Researcher: The starting design is a 93-residue minibinder against the large ribosomal subunit protein bL9.

Target sequence: MKVILLQDVKNLGKKNDLVEVAEGYARNYLIPRGLAAEATAANLRQRDHSLKAESRRRQREEEQAQAAAAKLQGQRIVIRVKAGEGGRLFGSVTSADIAREVERQAGVSLDKRRIELEEPIKAVGTYEVPVKLHPGVQATLAVQVVGDA

Starting design: SEQDRRREAIISALSRVLIVLARGYDRVQESGASEEDKERLERRHDEAQAAFYRVGIKGIVSEAEFQRRLRVLLRRLRQFRRVVRKYLREVFQ

In silico complex, binder last:
Amino acid sequence: MKVILLQDVKNLGKKNDLVEVAEGYARNYLIPRGLAAEATAANLRQRDHSLKAESRRRQREEEQAQAAAAKLQGQRIVIRVKAGEGGRLFGSVTSADIAREVERQAGVSLDKRRIELEEPIKAVGTYEVPVKLHPGVQATLAVQVVGDA
Amino acid sequence: SEQDRRREAIISALSRVLIVLARGYDRVQESGASEEDKERLERRHDEAQAAFYRVGIKGIVSEAEFQRRLRVLLRRLRQFRRVVRKYLREVFQ
Repeated sequence: MKVILLQDVKNLGKKNDLVEVAEGYARNYLIPRGLAAEATAANLRQRDHSLKAESRRRQREEEQAQAAAAKLQGQRIVIRVKAGEGGRLFGSVTSADIAREVERQAGVSLDKRRIELEEPIKAVGTYEVPVKLHPGVQATLAVQVVGDA
Repeated sequence: SEQDRRREAIISALSRVLIVLARGYDRVQESGASEEDKERLERRHDEAQAAFYRVGIKGIVSEAEFQRRLRVLLRRLRQFRRVVRKYLREVFQ
């Protein structure tokens, strides 16, 4: 009997896999447990629709990430902060501050957790800050921290 | 064939045992049992499922291979039953 897995089942397969198993195993265990559904024509069409929708969503997400990376890779992000003698900041510039300015200046909504800043910026200067926009999609921000002018 | 019907009957009977044990497993997982006990029971559940999959594949070519897989499955079901009954007794008896 062919069944469609409704979730990952360890040692059997992944969600949406089509597997052939003994009828008793499917009818008495997998189906009642909600682990699988019978591979009827209706369930196969639903599976195909779900797989295609997921594929299109992943493609759109990757395309959006690539477009964002292209916008950011050539973009200088200027952050103006109060600085003291020698260019030391009175506070610091965090990943959250960078994300906010990226959205304001480049129009790219960026999760602060995607910004790879090991420690807050504490001095004026120019910093190359990596961002991971999507698996396999990266950009480097040119963050220029300047004193108030 | 008569062999295929015998194998299906065995698989059908054992799958009913597995669903009963899986219900007991669910009760333990929803209980106040320790995380260590829940993990131990989950390992036994996973082992029983894996052994069942190997018996539940259609087209097992030899009776000797079927009997080897069946012996493993019976062992994993006994181990799973023992642990499920132990923890149900501790929580609900």

How does it sit on the target?

Modeller: The structures and binding changes here all come from computation, not measurement. The binder's first helix lies along a mostly helical stretch of the target, from A22 to R33. Its second helix meets target Y25 and Y29 and the target loop from K10 to L12. In the binder's next loop, K58 rests against target strand residue E20.

Researcher: What does I to Y at position 19 do to binding strength?

Modeller: Predicted binding strength increases, and this variant becomes the current lead. In the first helix, isoleucine touches target Y29 and R33, whereas tyrosine lies against P32 and R33. Reaching the nonpolar proline ring may be what helps.

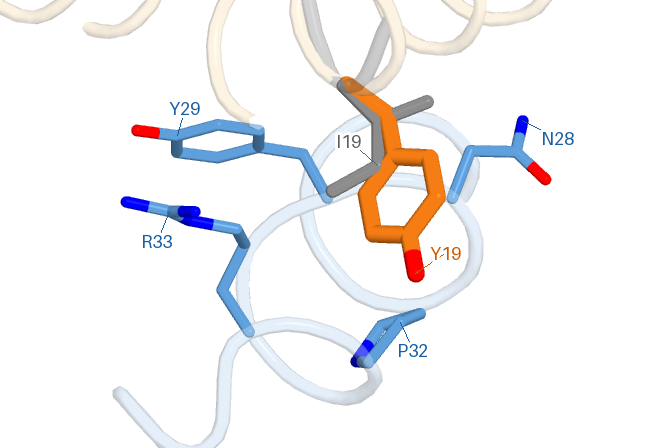
I to Y at position 19, with the old side chain gray, the new one orange, and target N28, Y29, P32 and R33 blue. Only one of the repeated predictions is pictured each time, with dashes for its possible hydrogen bonds; the discussion ignores those that don't recur across predictions.

Researcher: Does A to S at position 50 leave the target bound more firmly?

Modeller: No, just as firmly in the prediction, so alanine stays. Both small side chains touch target N11 from the second helix, and the hydroxyl adds no hydrogen bond to the target.

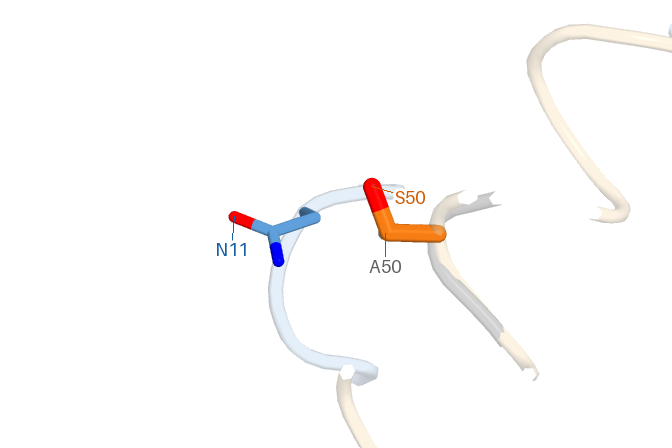
A to S at position 50, beside target N11.

Researcher: Would D to W at position 26 make the binder better?

Modeller: Probably not; it is predicted to be far worse. The first-helix aspartate forms a salt bridge with target R33, which a bulky, neutral tryptophan cannot make. That is a plausible cause, but the variant cannot be placed reliably on the target.

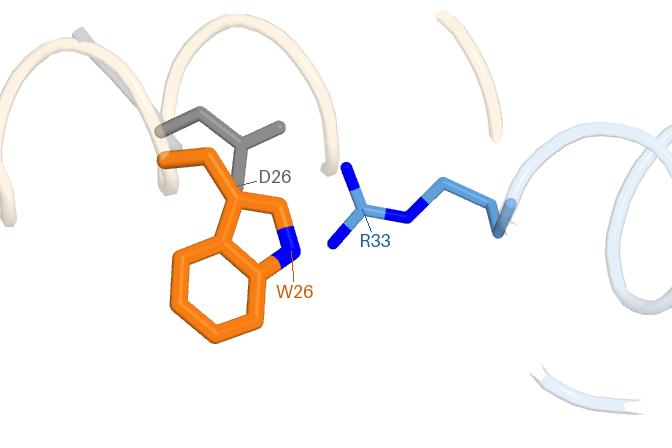
D to W at position 26, overlaid on the earlier design's pose, with target R33.

Researcher: Does A to D at position 22 enhance affinity over the current lead?

Modeller: No, computed affinity is comparable, so alanine stays. This first-helix alanine sits against target R33. Aspartate adds a salt bridge there and a hydrogen bond to target Y29, but binder H45 loses its own bond to Y29. The gains and losses may cancel.

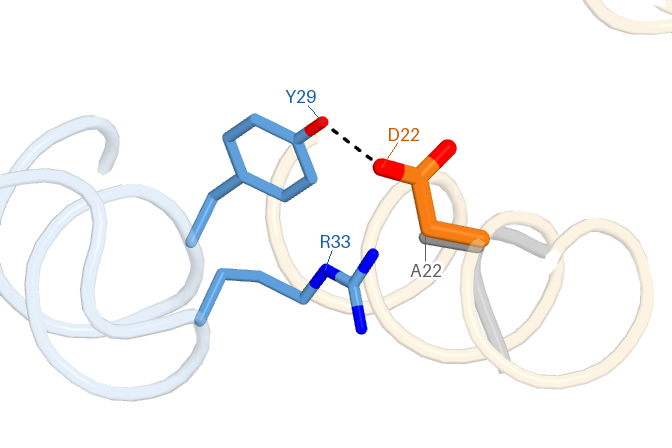
A to D at binder position 22, with target Y29 and R33.

Researcher: Is the variant with H to W at position 45 a poorer binder?

Modeller: No, it is predicted to be equivalent, and is not kept. Histidine in the second helix hydrogen-bonds to target Y29, while tryptophan only grazes it. That bond appears dispensable.

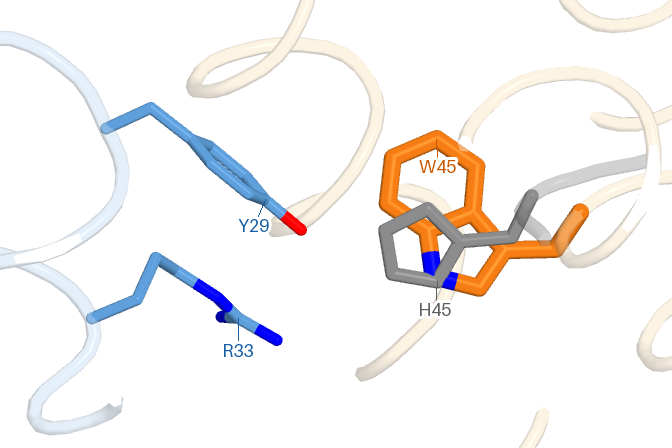
H to W at position 45, near target Y29 and R33.

Researcher: Is A to E at position 22 worse for binding than the current lead?

Modeller: Yes, far worse by prediction. Alanine fits against target R33, but the glutamate variant has no trustworthy placement. Since aspartate is tolerated, the extra length is a likelier problem than the charge.

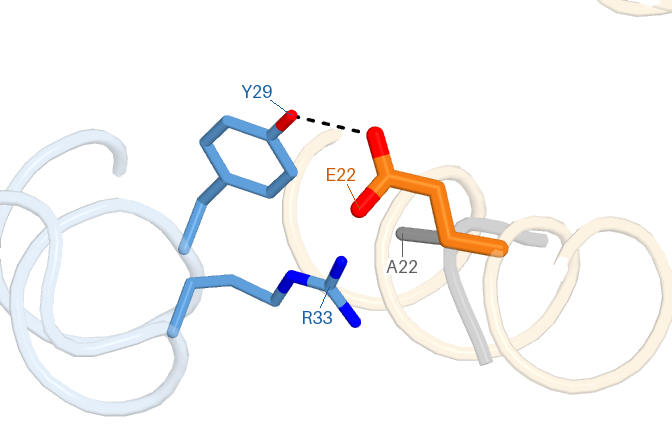
A to E at binder position 22, with target Y29 and R33.

Researcher: How does F to W at position 52 affect binding strength?

Modeller: Predicted strength falls sharply. Phenylalanine in the second helix presses against target Y25. Tryptophan's larger double ring may not fit there, though the modelled complex is too uncertain to show its contacts.

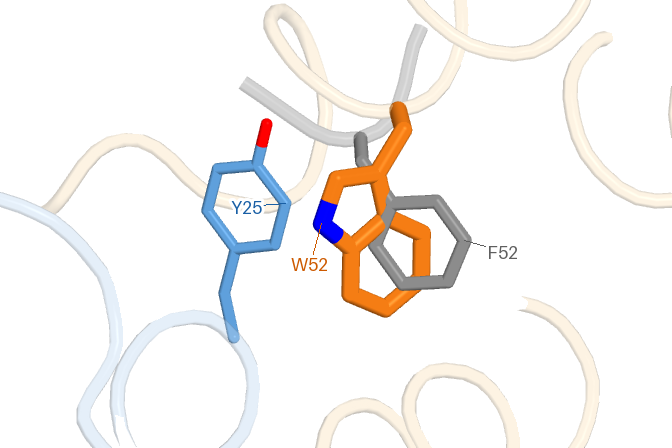
F to W at position 52, beside target Y25.

Researcher: I'm curious whether M at that site, F to M at position 52, holds the target more firmly than the current lead.

Modeller: Yes, more firmly as modelled, and the mutation is carried forward. Methionine keeps the contact with target Y25, which binder I11 now also reaches. Binder K58 gains a backbone hydrogen bond with target E20, while binder E8 and S15 lose bonds to the target's backbone. A flexible, slimmer hydrophobic side chain may let the surfaces settle together better.

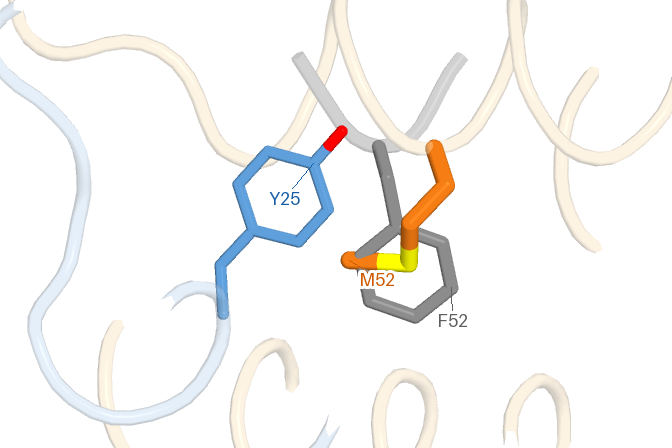
F to M at position 52, beside target Y25.

Researcher: Would K to F at position 58 improve the binder?

Modeller: Probably not; the prediction looks worse, so lysine stays. It lies along target E20 and V21, bonding backbone to backbone with E20. Phenylalanine merely brushes target A22, and binder G56 loses its backbone bond to that residue. The ring seems to disturb how this loop meets the target's strand.

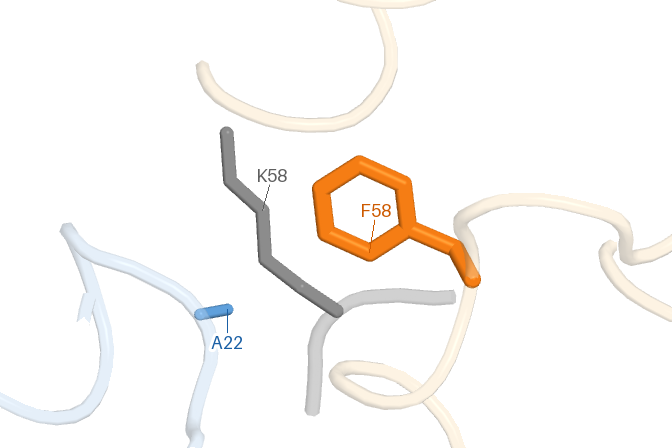
K to F at position 58, with the old binder overlaid on the new pose, near target A22.

Researcher: Does Y to L at position 19 give enhanced affinity?

Modeller: No, expected affinity is comparable, and tyrosine stays. Leucine covers target P32 and R33 as tyrosine does, and also touches Y29. This suggests that reaching P32, which isoleucine misses, matters more than being aromatic.

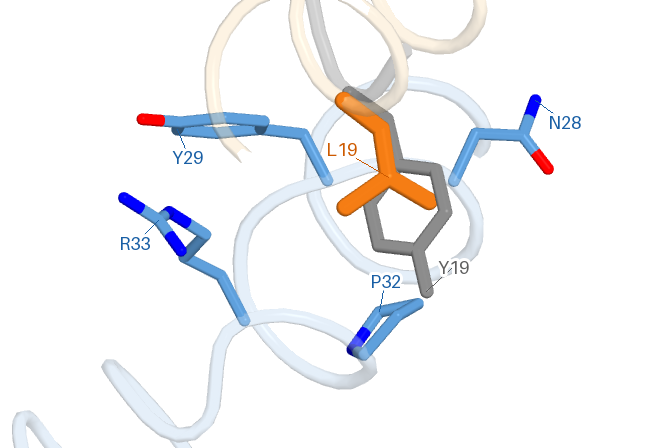
Y to L at position 19, with target N28, Y29, P32 and R33.

Researcher: Does Y to M at position 53 make a poorer binder?

Modeller: No, an equivalent one by prediction, so the current lead stands. The second-helix tyrosine contacts target L12 and Y25, while methionine contacts N11 and L12. Binder D46 loses its salt bridge with target K10, with no evident net cost.

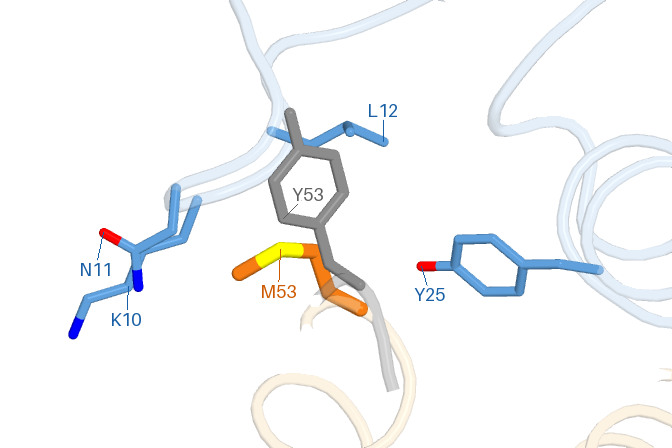
Y to M at position 53, with target K10, N11, L12 and Y25.

Researcher: Is the variant with D to E at position 26 worse at binding?

Modeller: No, it is computed to be equivalent, and aspartate stays. Either acid forms the salt bridge with target R33. Taken with the tryptophan result, this suggests that the position needs negative charge but allows some latitude in length.

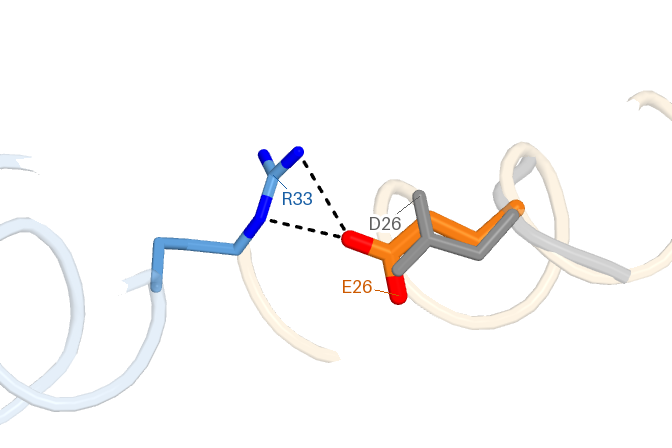
D to E at position 26, beside target R33.

Researcher: What is the impact of S to I at position 15?

Modeller: Predicted binding strength drops greatly. This first-helix serine sits in light contact with target G24, Y25, N28 and Y29. The isoleucine variant yields no dependable pose; my inference is that a larger, branched side chain has no room so close to the target's helix.

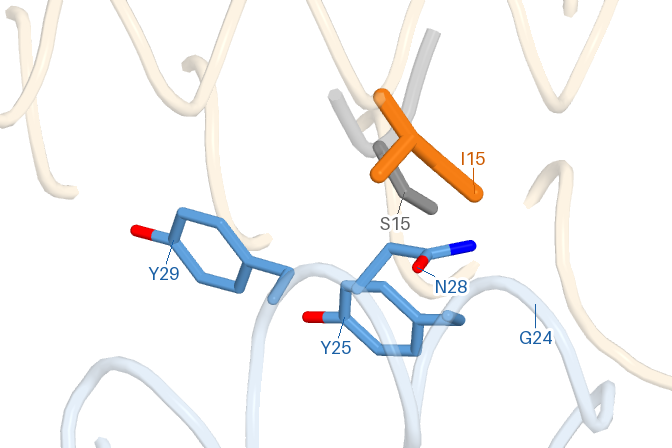
S to I at position 15, among target G24, Y25, N28 and Y29.

Researcher: Is the target held more firmly with R to Y at position 16?

Modeller: No, about as firmly in the model, so arginine stays. It leans on target N28 from the first helix, while tyrosine hardly reaches that residue. The contact seems to contribute little.

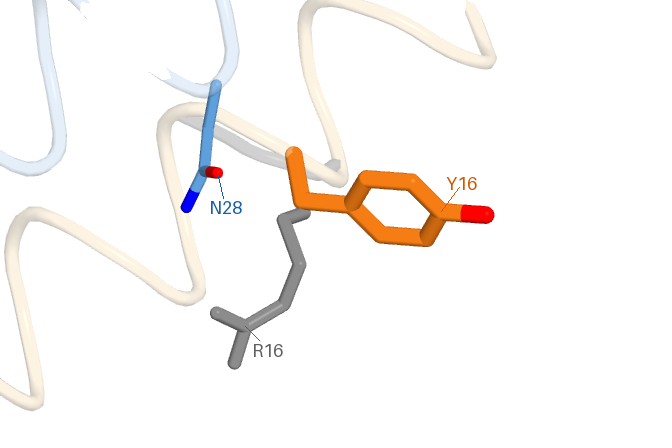
R to Y at position 16, near target N28.

Researcher: Would Y to A at position 53 make the binder better?

Modeller: Probably, yes; predicted binding improves, and this becomes the current lead. Alanine gives up tyrosine's contacts with target L12 and Y25 and touches N11. The backbone of binder A50 gains a hydrogen bond to N11, and binder E8 regains one to the backbone of target E23, although the salt bridge from binder D46 to target K10 goes. Since methionine brings no gain, a much smaller side chain may be what lets the helix settle against the target's loop.

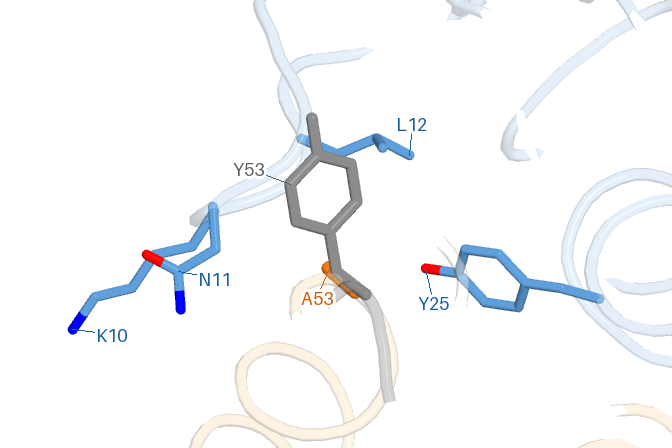
Y to A at position 53, with target K10, N11, L12 and Y25.

Researcher: Does R to A at position 54 show enhanced affinity over the current lead?

Modeller: No, modelled affinity is comparable, and arginine stays. It rests on target N11 from the second helix, and alanine keeps only a trace of that contact, apparently without penalty.

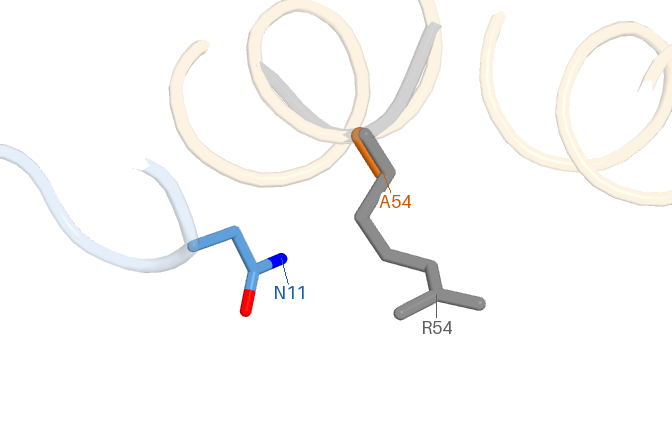
R to A at position 54, near target N11.

Researcher: Which design is best overall?

Modeller: The one combining I to Y at position 19, F to M at position 52 and Y to A at position 53. It is predicted to bind far better than the start, with a confidently modelled interface.

Its sequence: SEQDRRREAIISALSRVLYVLARGYDRVQESGASEEDKERLERRHDEAQAAMARVGIKGIVSEAEFQRRLRVLLRRLRQFRRVVRKYLREVFQ

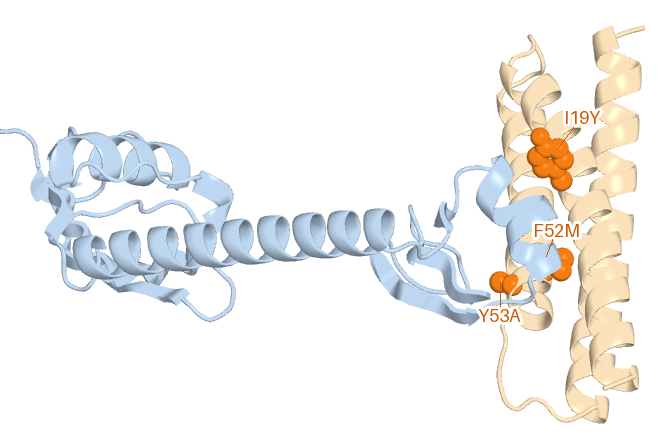
The whole final complex, with the target pale blue, the binder pale orange, and side chains that differ from the start as orange spheres.

Researcher: What does this target want from a binder?

Modeller: On the binder's first helix, the predictions favor a small residue at 15, tyrosine or leucine at 19 to reach target P32, alanine or aspartate at 22, and an acid at 26 to pair with target R33. On the second, they favor flexible methionine at 52 against target Y25 and small alanine at 53 beside target N11. They also favor preserving the backbone bonds from binder G56 and K58 to target A22 and E20. Binder positions 16, 45, 50 and 54 each tolerate the one substitution tried.

The mutations to avoid, by these predictions, are isoleucine at 15, glutamate at 22, tryptophan at 26 or 52, and phenylalanine at 58. They seem to crowd close-fitting sites, remove the charge facing target R33, or unsettle the binder's loop.